# Antibody mutations at a DNA-binding domain interface

A surface that mixes charged side chains, exposed backbone and a nonpolar patch requires a binder to satisfy polar groups while burying hydrophobic ones. The site studied here, on a bacterial methylated-DNA-[protein]-cysteine S-methyltransferase DNA binding domain-containing protein, posed this problem to an antibody Fv. All structures and binding outcomes were computed, and none was measured.

Target sequence: MSIESSPVPLNKTARIEAIIALIPAGRVVSYGQVADLAGLPGRARLVGKVLRETDKVLPWHRVLGAAGTISLPKGSPSFAEQTGRLQREGVVVIGGRVRMKEWQWQPDLAELLFLLPF

Starting Fv: VH: EVQLLESGGGLVQPGGSLRLSCAASGFISRPAAMSWVRQAPGKGLEWVSSINPDGDFTYYADSVKGRFTISRDNSKNTLYLQMNSLRAEDTAVYYCARSLDYSPMSDWGMEVWGQGTTVTVSS VL: QAVLTQPASLSASPGASASLTCTLRSGINVGDEIIYWYQQKPGSPPQYLLRYYSDSNKQQGSGVPSRFSGSKDASANAGILLISGLQSEDEADYYCMIFHNNAFVFGGGTKLTVL

Numbering is sequential along each chain, and heavy or light marks antibody residues. Each mutant was built from and compared with the incumbent, the best design so far.

## Heavy CDR2 and neighboring loops

In the computational screen, heavy Phe57 to Tyr with light Phe99 to Leu was predicted to weaken binding greatly. Heavy Phe57 had rested along the target helix spanning Glu81 to Arg88, and light Phe99 against target Gly75, Ser76 and Pro77. The mutant could not be placed reliably, and neither mutation could be blamed alone.

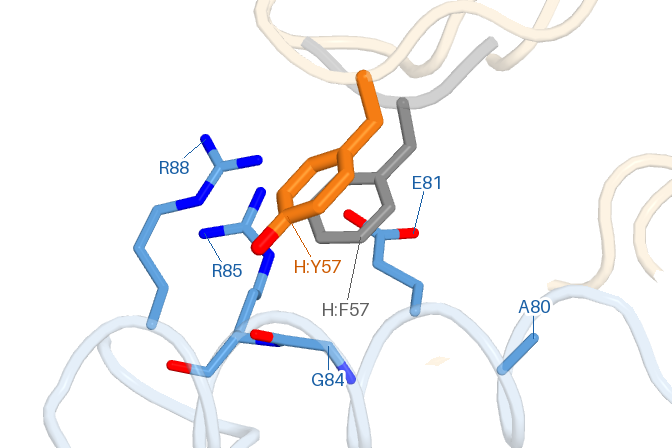
Heavy Phe57 to Tyr near target Glu81, Arg85 and Arg88, with the old side chain gray, the new orange and target residues blue. Dashes in these pictures mark polar contacts in a single prediction; the text goes by what most predictions agree on, which may be fewer bonds.

If heavy Tyr59 was changed to Asp, the antibody was expected to bind worse. The tyrosine had grazed target Pro77, Ala80 and Glu81, whereas aspartate held no stable contact. A carboxylate may have been poorly suited beside the acidic target Glu81.

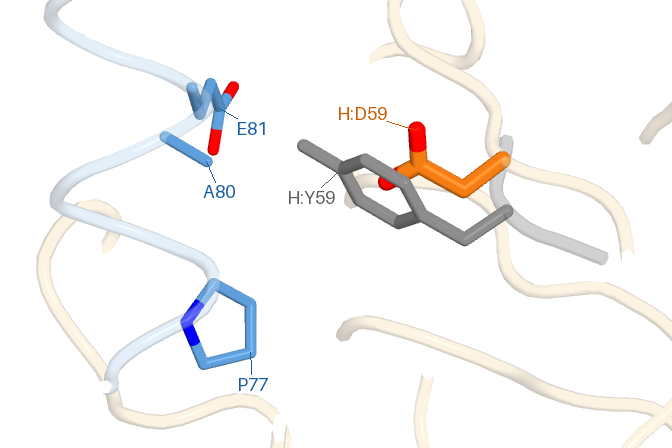
Heavy Tyr59 to Asp near target Pro77, Ala80 and Glu81.

Modeling suggested that, with heavy Phe57 to His and heavy Ser103 to Glu, the antibody lost affinity. Histidine hydrogen-bonded to target Glu81 but gave up packing against Gly84, Arg85 and Arg88. Glutamate lacked the serine's hydrogen bond to the target Arg52 backbone. Either loss could have mattered.

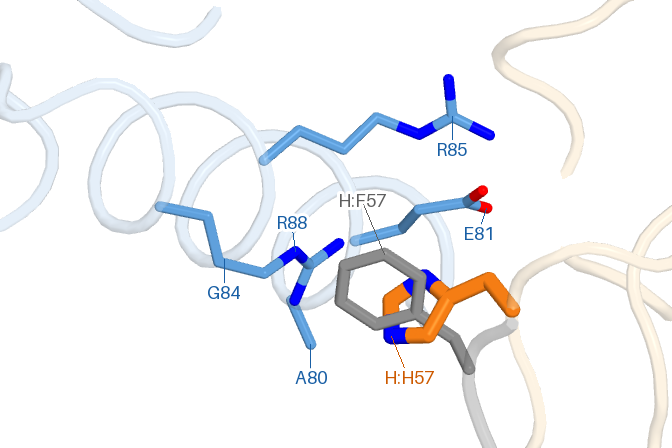
Heavy Phe57 to His near target Glu81, Gly84, Arg85 and Arg88.

## Heavy CDR3 and light CDR1

Once heavy Ser106 to Gly was in the sequence, predicted affinity was higher, and this mutant replaced the starting design as incumbent. Both residues hydrogen-bonded to target Ser78 through their backbone, so the contacts did not explain the gain. Glycine may have accommodated the loop's geometry more easily.

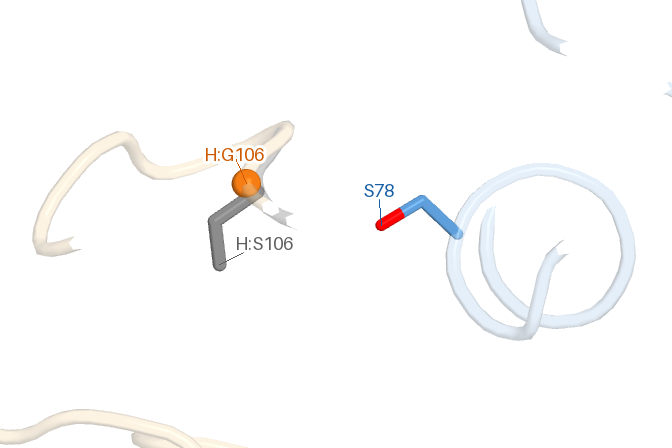
Heavy Ser106 to Gly beside target Ser78.

Binding was evaluated for heavy Ser103 to Phe, which lowered predicted affinity. The ring lay against target Arg52 and Glu53 but could not reproduce the hydrogen bond to the Arg52 backbone. Glutamate had also lost that bond, suggesting that a small hydroxyl side chain suited this position.

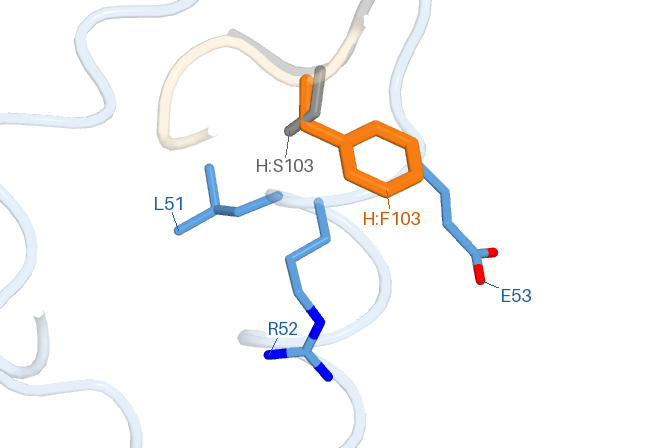
Heavy Ser103 to Phe near target Arg52 and Glu53.

Bearing heavy Met105 to Ile and light Glu33 to Tyr, the antibody was predicted to bind about as strongly, and neither mutation was kept. Isoleucine retained target Trp60, exchanged Leu51 for Arg52 and Leu72, and lost a backbone hydrogen bond to Ser78. Tyrosine settled against target Gly75, which glutamate had only brushed.

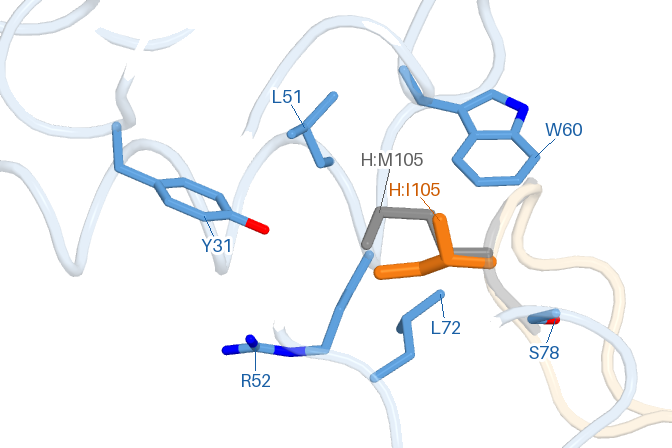
Heavy Met105 to Ile near target Leu51, Arg52, Trp60 and Leu72.

## Heavy CDR1 and the CDR2 loops

In the screen, heavy Pro31 to Arg with light Tyr53 to Thr was predicted to strengthen binding, and both entered the incumbent. Unlike proline, arginine just reached target Asp55, perhaps adding charge attraction, while threonine gave up the tyrosine's contact with target Pro73. Elsewhere, heavy Tyr59 gained a hydrogen bond to the target Pro77 backbone, and heavy Asp54 traded its salt bridge with target Arg85 for contact with Val57. Neither mutation could be credited alone.

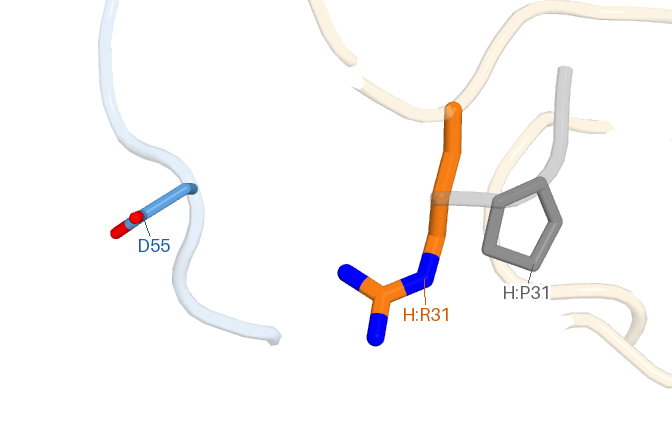
Heavy Pro31 to Arg beside target Asp55.

If heavy Asp56 was changed to Glu, the antibody was expected to bind far worse. The salt bridge to target Arg85 survived, and a close approach to the like-charged Glu81 disappeared, but heavy Tyr59 lost its hold on target Pro77. The extra methylene may have shifted the loop.

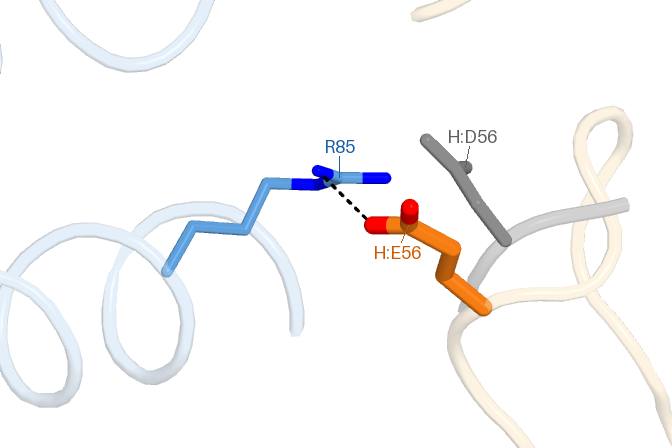
Heavy Asp56 to Glu beside target Arg85.

## The CDR3 loops

Modeling suggested that, with heavy Met105 to Phe and light Phe99 to Trp, the antibody lost affinity. Phenylalanine kept the methionine's contacts and added target Leu72, while tryptophan exchanged target Ala80 for Gly75. Heavy Tyr59 again parted from target Pro77, so the added bulk may have altered how the antibody sat.

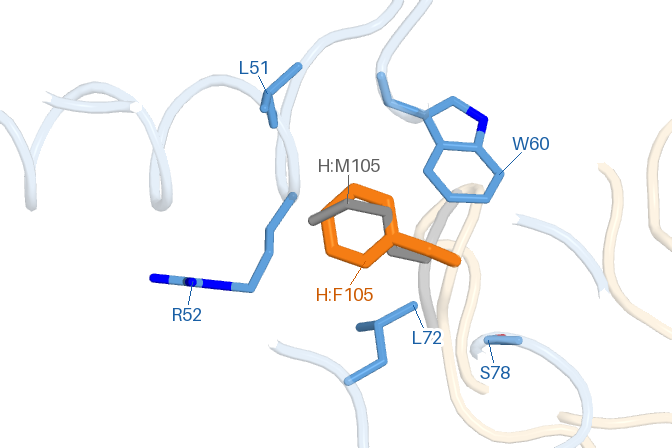
Heavy Met105 to Phe near target Leu51, Trp60 and Leu72.

Once heavy Trp108 to Tyr was introduced, computed affinity was lower. Both rings covered target Pro77, but the hydrogen bond moved from target Ser78 to Glu81. The larger indole probably combined packing and hydrogen bonding more effectively.

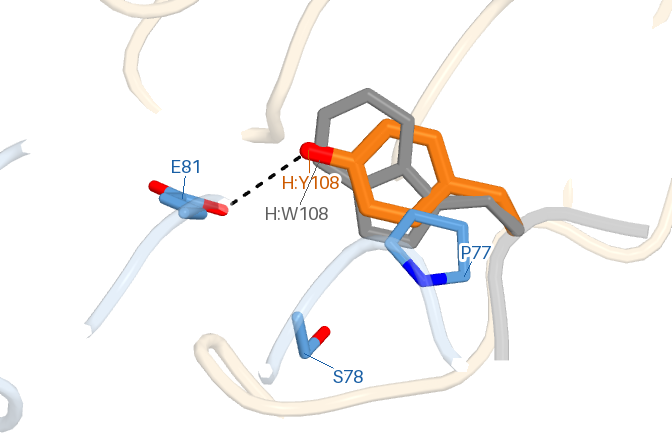
Heavy Trp108 to Tyr near target Pro77, Ser78 and Glu81.

Binding was evaluated for heavy Pro104 to Gly, which sharply reduced predicted affinity. Proline had only skimmed the target around Arg52 and Trp60. Glycine gained a backbone hydrogen bond to target Ser78, but heavy Ser103 and Met105 lost their bonds to target Arg52 and Ser78, respectively. The rigid proline likely held its neighbors in position.

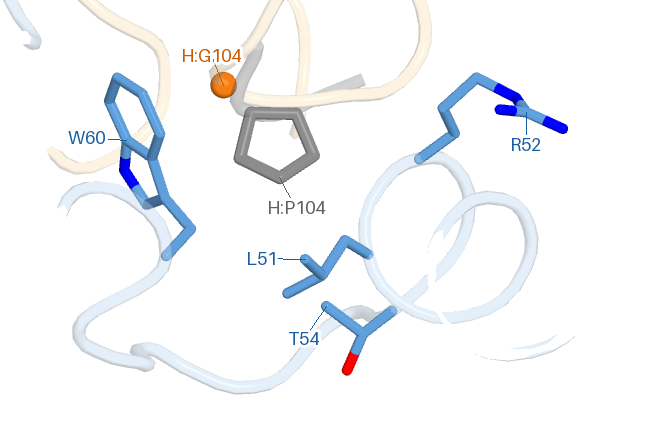
Heavy Pro104 to Gly near target Arg52, Thr54 and Trp60.

## Heavy CDR2 at the target Thr54 loop

Bearing heavy Pro53 to Arg, the antibody was predicted to bind more strongly and became the incumbent. Proline had made no lasting contact, whereas arginine hydrogen-bonded to the backbone of target Thr54 and Lys56. Heavy Arg31 also gained a bond to the target Asp55 backbone. Arginine's reach and multiple donors plausibly suited this loop's carbonyls.

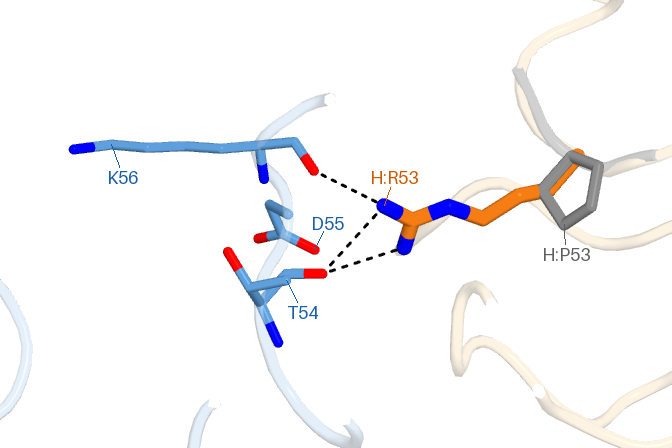
Heavy Pro53 to Arg near target Thr54, Asp55 and Lys56.

In the screen, heavy Arg53 to Tyr was predicted to weaken binding greatly. Tyrosine hydrogen-bonded to target Trp60, but the bonds to the backbone of target Thr54, Asp55 and Lys56 disappeared. A lone hydroxyl apparently could not replace the guanidinium group.

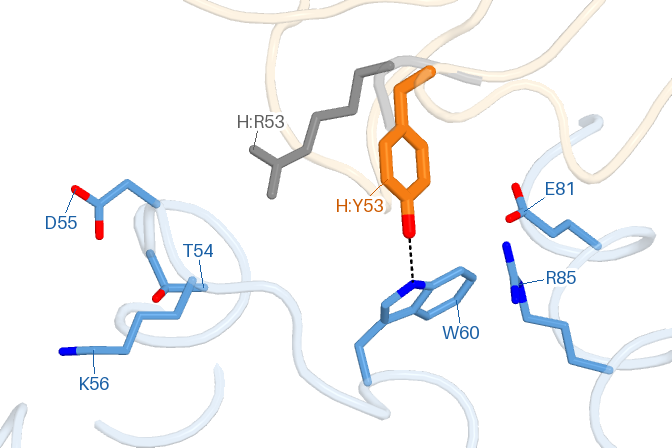
Heavy Arg53 to Tyr near target Thr54, Lys56 and Trp60.

## Packing around target Pro77 and Trp60

If light Phe99 alone was changed to Trp, the antibody was expected to bind far worse. The ring again exchanged target Ala80 for Gly75, and heavy Arg31 and Arg53 lost their bonds to the target backbone. Extra bulk here seemed to disturb contacts across the interface.

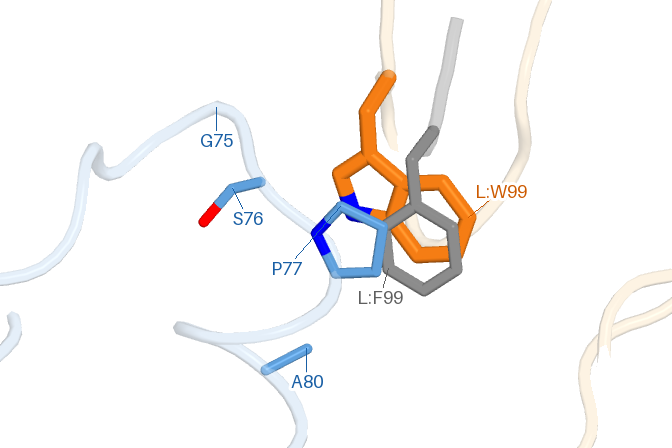
Light Phe99 to Trp near target Gly75, Pro77 and Ala80.

Modeling suggested that, with heavy Met105 to Ile alone, the antibody roughly retained its affinity, and the incumbent stood. Isoleucine kept contact with target Arg52, Trp60 and Leu72 but lost Leu51 and the backbone bond to Ser78. A similarly sized nonpolar side chain appeared sufficient.

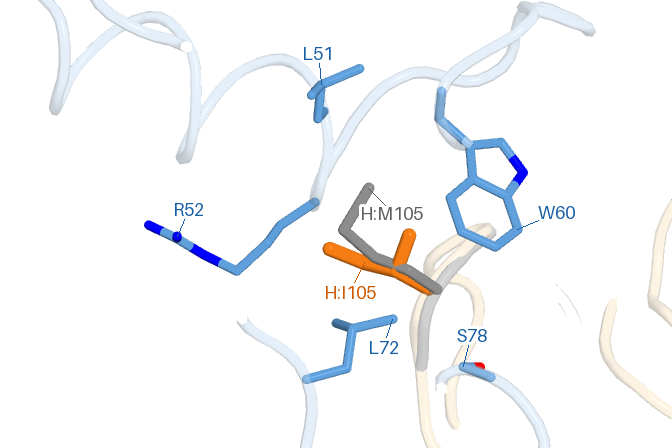
Heavy Met105 to Ile near target Arg52, Trp60, Leu72 and Ser78.

## The whole interface

The best design carried heavy Pro31 to Arg, Pro53 to Arg and Ser106 to Gly, plus light Tyr53 to Thr. It was predicted to bind far better than the starting Fv.

Final Fv: VH: EVQLLESGGGLVQPGGSLRLSCAASGFISRRAAMSWVRQAPGKGLEWVSSINRDGDFTYYADSVKGRFTISRDNSKNTLYLQMNSLRAEDTAVYYCARSLDYSPMGDWGMEVWGQGTTVTVSS VL: QAVLTQPASLSASPGASASLTCTLRSGINVGDEIIYWYQQKPGSPPQYLLRYTSDSNKQQGSGVPSRFSGSKDASANAGILLISGLQSEDEADYYCMIFHNNAFVFGGGTKLTVL

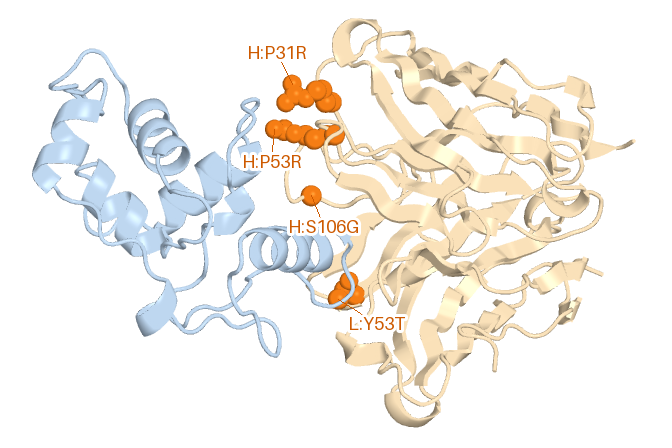
The final complex, with the target pale blue, the antibody pale orange and side chains that differ from the start as orange spheres.

The predictions favored arginine at heavy 53 to engage the target backbone around Thr54, and possibly at heavy 31, which was tested only in a pair. In heavy CDR3, they favored a small hydroxyl at 103, proline at 104, methionine or isoleucine at 105 against target Trp60, and glycine at 106. Around target Pro77 and its helix, they favored retaining the aromatic heavy Phe57, Tyr59 and Trp108 and light Phe99, with the short heavy Asp56 paired to target Arg85.

They disfavored tyrosine at heavy 53 or 108, a longer acid at heavy 56, aspartate at heavy 59, phenylalanine at heavy 103, glycine at heavy 104 and tryptophan at light 99. In these models, a new local contact was generally a poor trade for existing hydrogen bonds to the target backbone.